# A nanobody interface on chemosensory protein CSP8

The nanobody studied here covers a largely helical surface of the putative chemosensory protein CSP8 from *Solenopsis invicta*, where nonpolar side chains lie among charged ones. Both the structures and the effect of each sequence change come from computation rather than measurement.

Target sequence: MCILAEELQPYPSEYDIYVPKILANDVVRQKAVDCYLKKGPCTEQEKLATDLFRDALKTNCKKCGEKQKEHVKILTEWFVKNQPDTWKLIIENVDS

Starting nanobody: EVQLVESGGGLVQAGGSLRLSCVASGIPLDGRHAAWYRQPPGNERDWVATIVLIFSIYADSVKGRFTVSRDNAKNTLYLQMNSLEPEDTATYYCWDIKKNIWGQGTLVTVSS

Predicted complex (target, then binder):
Amino acid sequence: MCILAEELQPYPSEYDIYVPKILANDVVRQKAVDCYLKKGPCTEQEKLATDLFRDALKTNCKKCGEKQKEHVKILTEWFVKNQPDTWKLIIENVDS
Amino acid sequence: EVQLVESGGGLVQAGGSLRLSCVASGIPLDGRHAAWYRQPPGNERDWVATIVLIFSIYADSVKGRFTVSRDNAKNTLYLQMNSLEPEDTATYYCWDIKKNIWGQGTLVTVSS
């Protein structure tokens, strides 16, 4: 019996540029975090990125295509290594 | 009550392998961020590896030698340590981020 993976969700190609900016730019990163934590306003790009990242965490990345898996991994690595307290908040707010 | 209990430490020769276990009680480990840290003698606690979802993330010093895994049915986090070096000598701790809870630690000594 073969168990099929869940249907892959759409993933914008713009995030090939946006995700590196989150990693490299403190202002871009903080705005994205504030949007995720509902502590600041969200642009459409930030809102969609938040929704996709939250869904990846909730589903154990079962709906992630290869590019999204790559981005989730590098974002997770960055926060675990560089801002562990922020990562704690991200995980604590996955269901909000 | 919530507890994390590490085991599997001991004395091993350089180049050897050990598998550490961290059994959680009072909380499920499924879907959680859990990590291994180590404290070398006389030094601060250093991050070793983290498991998040299906991803495993490693400190550069242990990449390719250590593997973290989780058995949700046993509520246990594992650290497989291969190609051990004397510099890996430390007390190893598991950590649950959400409860901010550490285990008591298990001592690993790697002889040259």
């Amino acid at each position: 019996m073969c168990i099929l993976a869940e249907e892959l969700q759409p993933y914008p190609s713009e995030y090939d540029i946006y995700v590196p900016k989150i990693l490299a730019n403190d202002v871009v990163r903080q705005k994205a975090v504030d949007c995720y934590l509902k502590k600041g306003p969200c642009t459409e790009q930030e809102k969609l990125a938040t929704d996709l990242f939250r869904d990846a965490l909730k589903t154990n990345c079962k709906k992630c295509g290869e590019k999204q898996k790559e981005h989730v991994k590098i974002l997770t690595e960055w926060f675990v290594k560089n801002q562990p307290d922020t990562w704690k908040l991200i995980i604590e707010n996955v269901d909000s | 009550e919530v507890q994390l209990v590490e085991s599997g430490g001991g004395l091993v020769q350089a180049g050897g392998s050990l598998r550490l276990s961290c059994v959680a009680s009072g909380i499920p480990l499924d879907g959680r961020h859990a990590a291994w840290y180590r404290q070398p003698p006389g030094n601060e606690r250093d991050w070793v590896a983290t498991i998040v979802l299906i991803f495993s993330i490693y400190a550069d010093s242990v990449k390719g030698r250590f593997t973290v895994s989780r058995d949700n049915a046993k509520n246990t986090l594992y650290l497989q340590m291969n190609s051990l070096e004397p510099e890996d000598t430390a007390t190893y701790y598991c950590w649950d981020i959400k409860k901010n809870i550490w285990g008591q630690g298990t001592l690993v000594t790697v002889s040259s």

Numbering is sequential along each chain, not by antibody convention. Initially, the binder's CDR2 and framework Trp47 reach across the target's Leu57, Asn60 and the helix from Val72 to Lys81, while CDR1 and CDR3 meet Trp87. Each round substitutes residues in the template, the best binder so far, and is compared with it.

## The loops around Leu57 and Trp87

Round 1 makes His33→Tyr/Leu53→Gly, and predicted binding is much stronger. In CDR1, His33 packs against and hydrogen-bonds to the target's Trp87; the longer tyrosine instead bonds to the backbone of Leu57 and lies against Ile91 and Val94. In CDR2, glycine gives up leucine's packing on the target's Leu57 and Asn60, only grazing the latter. The binder's Arg32, Trp95 and Lys98 also gain contacts, while its Ile97 leaves the target's Lys88. This suggests a better overall fit, though neither substitution can be credited alone. Both enter the template.

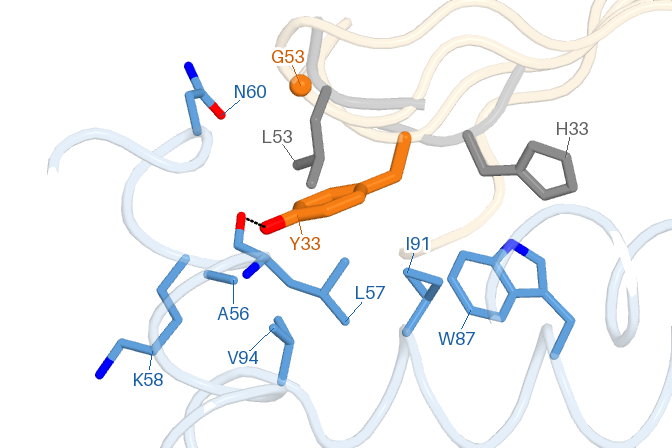
His33→Tyr/Leu53→Gly near the target's Leu57, Asn60 and Trp87, with old side chains gray, new ones orange and target residues blue. Each close-up shows one of several predicted models, with close polar atoms joined by dashes; some don't hold up in repeat predictions, and the text doesn't count them.

With Ile97→Gly in round 2, computed binding drops sharply. This CDR3 isoleucine rests on the target's Ile91, and without it no reliable complex is predicted. The nonpolar contact probably matters, although glycine may also loosen the loop.

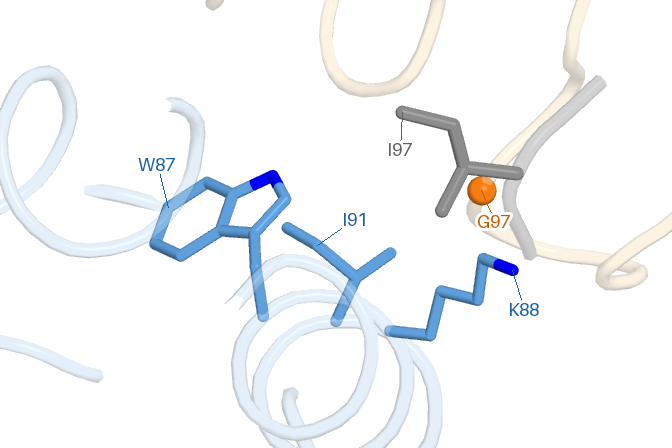
Ile97→Gly beside the target's Trp87, Lys88 and Ile91.

## CDR2 and CDR1 along the helical face

Round 3, Gly53→Leu/Phe55→Tyr, gives a far poorer predicted binder. The template's Gly53 just brushes the target's Asn60, and its Phe55 lies against Lys69, Val72 and Lys73. Restored bulk at 53 or a hydroxyl among these largely aliphatic side chains could be responsible, but the variant's placement is too uncertain to tell.

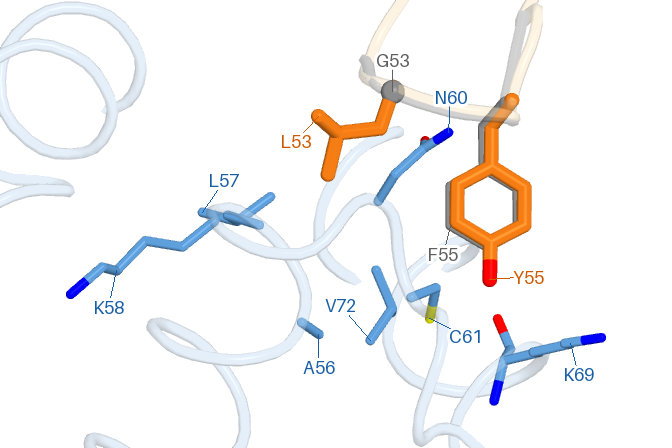
Gly53→Leu/Phe55→Tyr with the target's Asn60, Lys69 and Val72.

Thr50→Ile/Val52→His, in round 4, is predicted to be very harmful. In the template, Thr50 meets the target's Val80, and Val52 touches Thr76 and Trp87. Both replacements are larger, so crowding is plausible, though no dependable pose emerges.

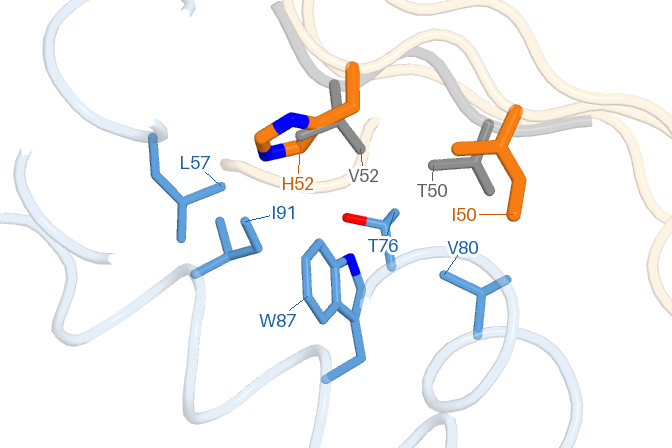
Thr50→Ile/Val52→His facing the target's Thr76, Val80 and Trp87.

Predicted affinity decreases steeply in round 5 with Tyr33→Glu/Phe55→Tyr. Glutamate brings a charge to where the binder's ring covers the target's Ile91 and Val94, and the hydroxyl at 55 returns. Either might explain why the binder cannot be placed with confidence.

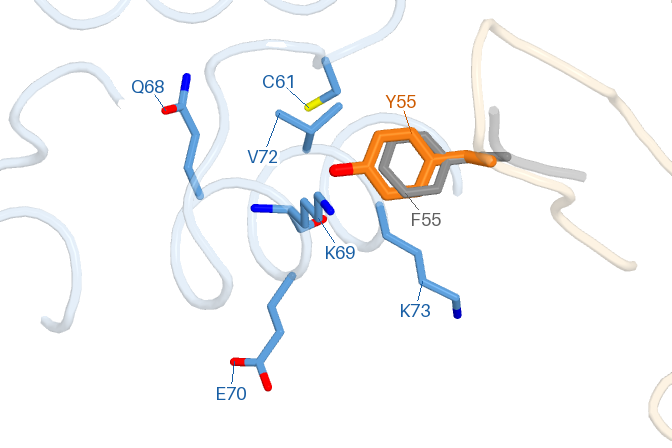
Phe55→Tyr among the target's Lys69, Val72 and Lys73.

Round 6 introduces Arg32→Lys/Tyr33→Ala, and predicted binding is much weaker. The template's Arg32 hydrogen-bonds to the backbone of the target's Lys58 and leans on Asn60. Lysine keeps the charge, whereas alanine loses both tyrosine's ring and its hydroxyl, making it the likelier cause. The modelled complex is too doubtful to confirm this.

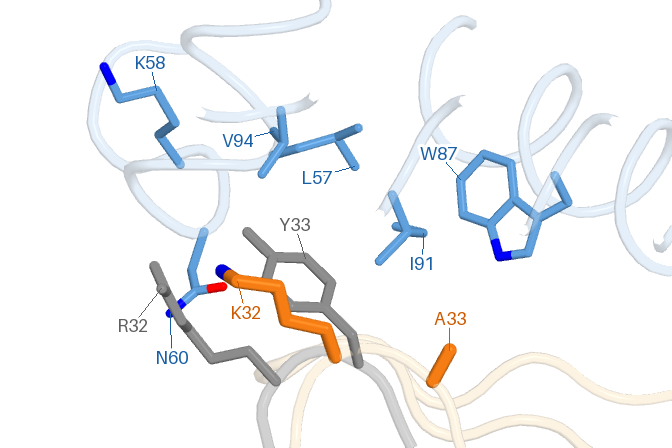
Arg32→Lys/Tyr33→Ala near the target's Leu57, Lys58 and Ile91.

Computed binding also falls heavily for Tyr33→Pro/Thr50→Ala in round 7, with no trustworthy pose. Proline cannot supply tyrosine's hydrogen bond to the target's Leu57 and may distort CDR1, while alanine offers the target's Val80 less surface than threonine does.

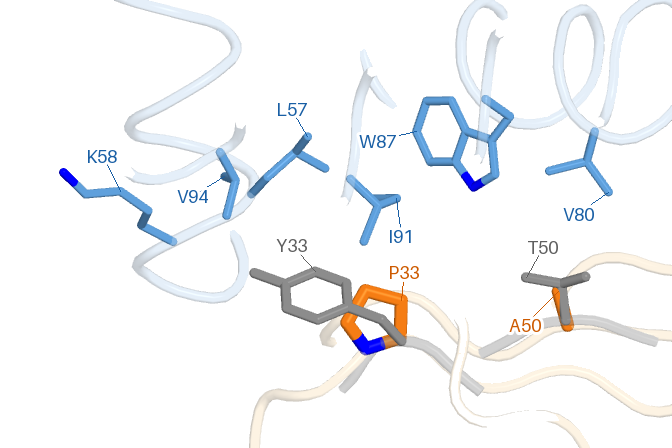
Tyr33→Pro/Thr50→Ala with the target's Leu57, Val80 and Ile91.

In round 8, Arg32→Gly/Val52→Ile makes a much poorer predicted binder, again without a settled position. Glycine removes the side chain that touches the target's Asn60, and isoleucine adds a carbon near Thr76 and Trp87. As in round 4, space at binder position 52 may be limited.

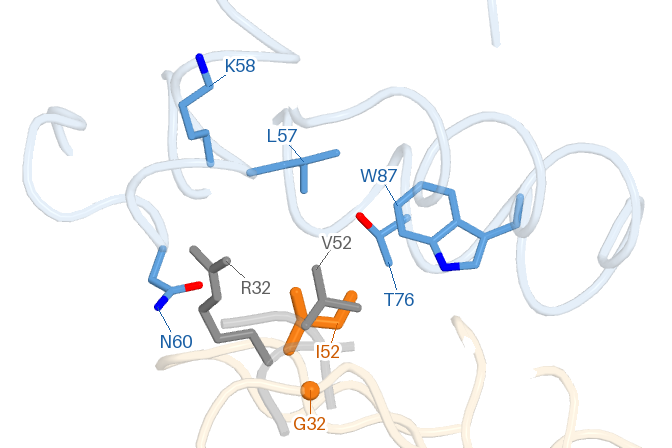
Arg32→Gly/Val52→Ile near the target's Asn60, Thr76 and Trp87.

Round 9, Phe55→Trp/Trp95→Tyr, leaves predicted binding about the same. The indole at 55 keeps phenylalanine's contacts with the target's Lys69, Val72 and Lys73 and adds Cys61, while the smaller ring at 95 in CDR3 almost loses Lys88. Both may be harmless, or a gain may offset a loss. Neither is carried forward.

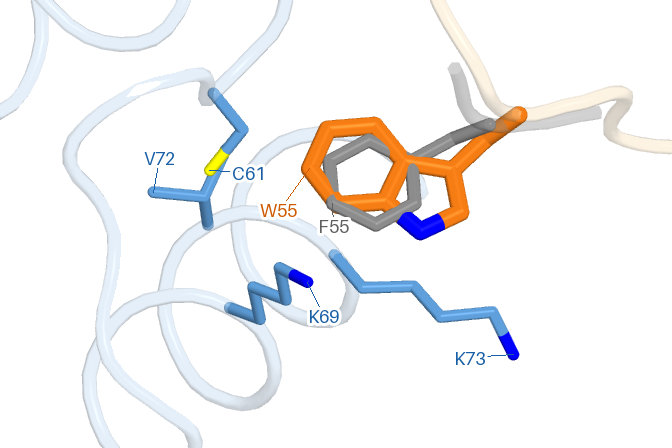
Phe55→Trp against the target's Cys61, Lys69, Val72 and Lys73.

With Arg32→His/Tyr33→Gln in round 10, predicted affinity decreases greatly and the pose is unreliable. Both new residues can form hydrogen bonds, but they are shorter, and glutamine lacks a ring to cover the target's Ile91 and Val94. Polar groups alone appear insufficient here.

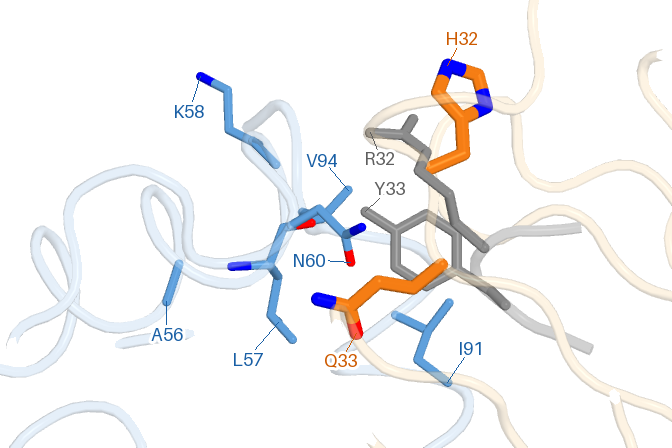
Arg32→His/Tyr33→Gln beside the target's Lys58, Asn60, Ile91 and Val94.

## Contacts near Val80 and Asn60

Round 11 makes Val52→Ala/Ile57→Val, and computed binding goes up. Alanine keeps valine's contact with the target's Trp87 but releases Thr76. The binder's residue 57 also leaves Thr76, retaining Glu77 and reaching Val80 and Lys81. Elsewhere, the binder's Tyr33 gains the target's Trp87, and its Ile97 regains Lys88. The smaller CDR2 side chains perhaps let the surfaces settle together, and the pair joins the template.

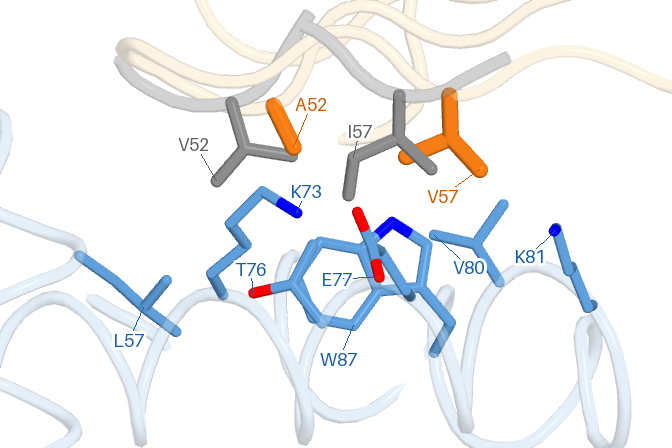
Val52→Ala/Ile57→Val near the target's Thr76, Glu77, Val80 and Trp87.

Arg32→Ser, made alone in round 12, is predicted to be helpful and is retained. Arginine's bond to the backbone of the target's Lys58 gives way to a serine hydrogen bond with Asn60. A short hydroxyl side chain may suit this loop because it has little flexibility to lose on binding. Arginine is thus dispensable in this template, hinting that the accompanying substitutions contributed to the losses in rounds 6, 8 and 10.

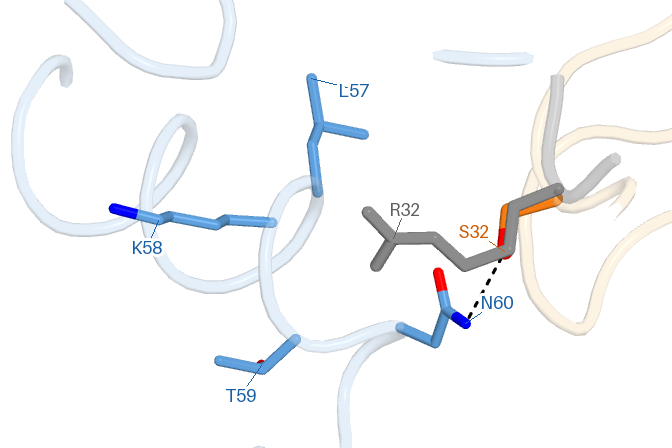
Arg32→Ser beside the target's Lys58 and Asn60.

Round 13 restores two starting residues through Tyr33→His/Gly53→Leu, and predicted binding is far weaker. Histidine keeps the hydrogen bond to the target's Leu57 backbone and the contact with Ile91, but loses tyrosine's packing on Leu57 and Trp87. Leucine presses on Asn60, which glycine only skims. The binder's Ala52 and Val57 also part from the target's Trp87 and Val80, respectively. The backbone bond evidently is not enough without the surrounding fit.

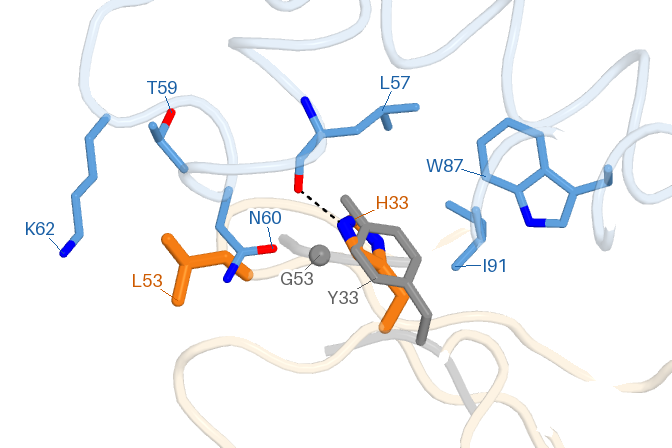
Tyr33→His/Gly53→Leu with the target's Leu57, Asn60, Trp87 and Ile91.

## CDR2 at the Lys69–Lys73 patch

In round 14, Phe55→Leu/Tyr58→Ala is predicted to be severely harmful and yields no convincing pose. Leucine removes the ring lying on the target's Lys69, Val72 and Lys73. The binder's Tyr58 scarcely reaches the target's Lys81, although it could support the nanobody's own structure.

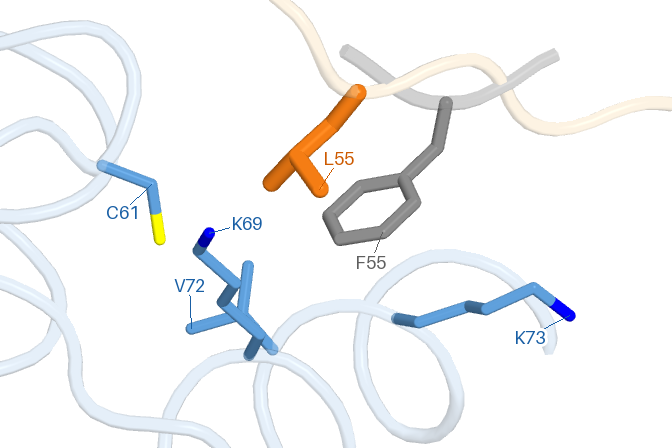
Phe55→Leu near the target's Lys69, Val72 and Lys73.

Round 15 isolates Phe55→Leu, and computed binding again goes down sharply. Leucine keeps the target's Lys73 and picks up Thr76, but loses Lys69 and Val72. The binder's Ile54 and Ile97 also lose their contacts with the target's Lys69 and Lys88, respectively. A broad, flat ring seems to span this patch better than a branched chain, and its removal could account for round 14.

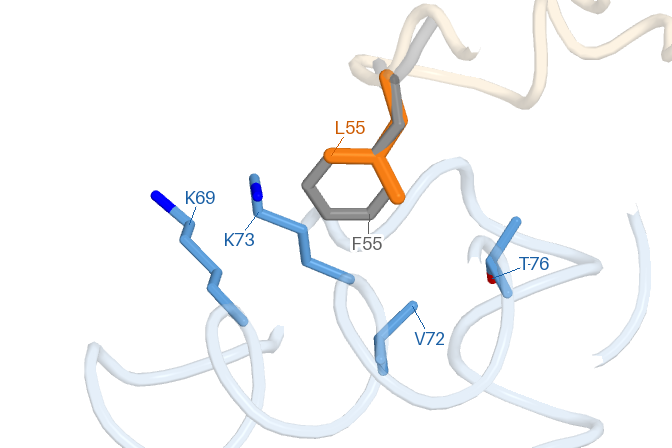
Phe55→Leu with the target's Lys69, Val72, Lys73 and Thr76.

Ala52→Gly/Ile54→Trp, in round 16, gives a far poorer predicted binder. Glycine loses alanine's contact with the target's Trp87 and barely reaches Asn60. Tryptophan extends isoleucine's contact with Lys69 to Asn60, Cys61 and Val72, but the binder's Phe55 trades Val72 for Thr76, and the hydrogen bonds from its Ser32 and Tyr33 disappear. The new packing apparently comes at the expense of established contacts.

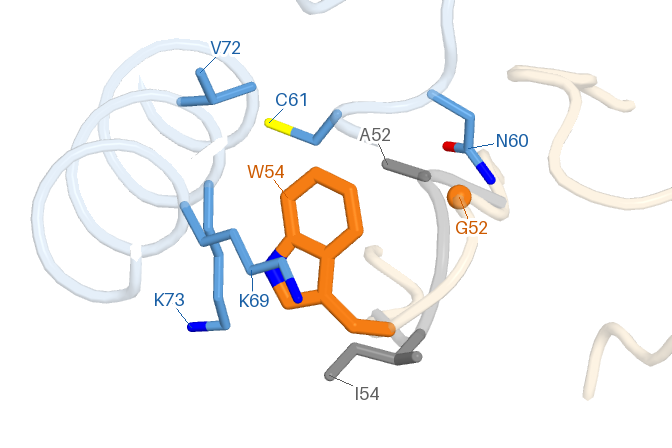
Ala52→Gly/Ile54→Trp near the target's Asn60, Cys61, Lys69 and Val72, with the old binder laid onto the new pose.

## The interface as a whole

The best design is the round 12 template, carrying Arg32→Ser/His33→Tyr/Val52→Ala/Leu53→Gly/Ile57→Val. Its interface is modelled with confidence, and its predicted binding is much stronger than that of the starting nanobody.

Final nanobody: EVQLVESGGGLVQAGGSLRLSCVASGIPLDGSYAAWYRQPPGNERDWVATIAGIFSVYADSVKGRFTVSRDNAKNTLYLQMNSLEPEDTATYYCWDIKKNIWGQGTLVTVSS

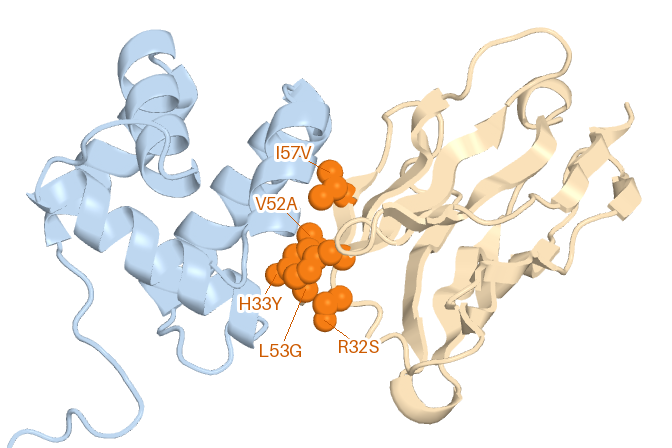
The final complex, with the target pale blue, the binder pale orange and side chains that differ from the start as orange spheres.

The predictions favor nonpolar packing on two patches of the target. Across Lys69, Val72 and Lys73, they favor phenylalanine at binder position 55, with tryptophan a possible alternative. Around Leu57, Trp87 and Ile91, they favor tyrosine at 33, which combines packing with a backbone hydrogen bond, and a hydrophobic side chain such as isoleucine at 97. Serine at 32 suits the target's Asn60. A compact CDR2, with Ala52, Gly53 and Val57, is also favored, although these residues and Tyr33 enter only in pairs.

The binder's Trp47 and Thr50 cover the target's Val80, and its Lys98 forms a salt bridge with Asp95. Its Lys63 lies near the like-charged Lys81 of the target, a possible liability that remains untested.

The clearest substitutions to avoid are leucine at 55 and glycine at 97, each predicted to be very harmful alone. Paired changes also caution against replacing Tyr33, placing tyrosine at 55, adding bulk at 52 to 54, or reducing 52 to glycine.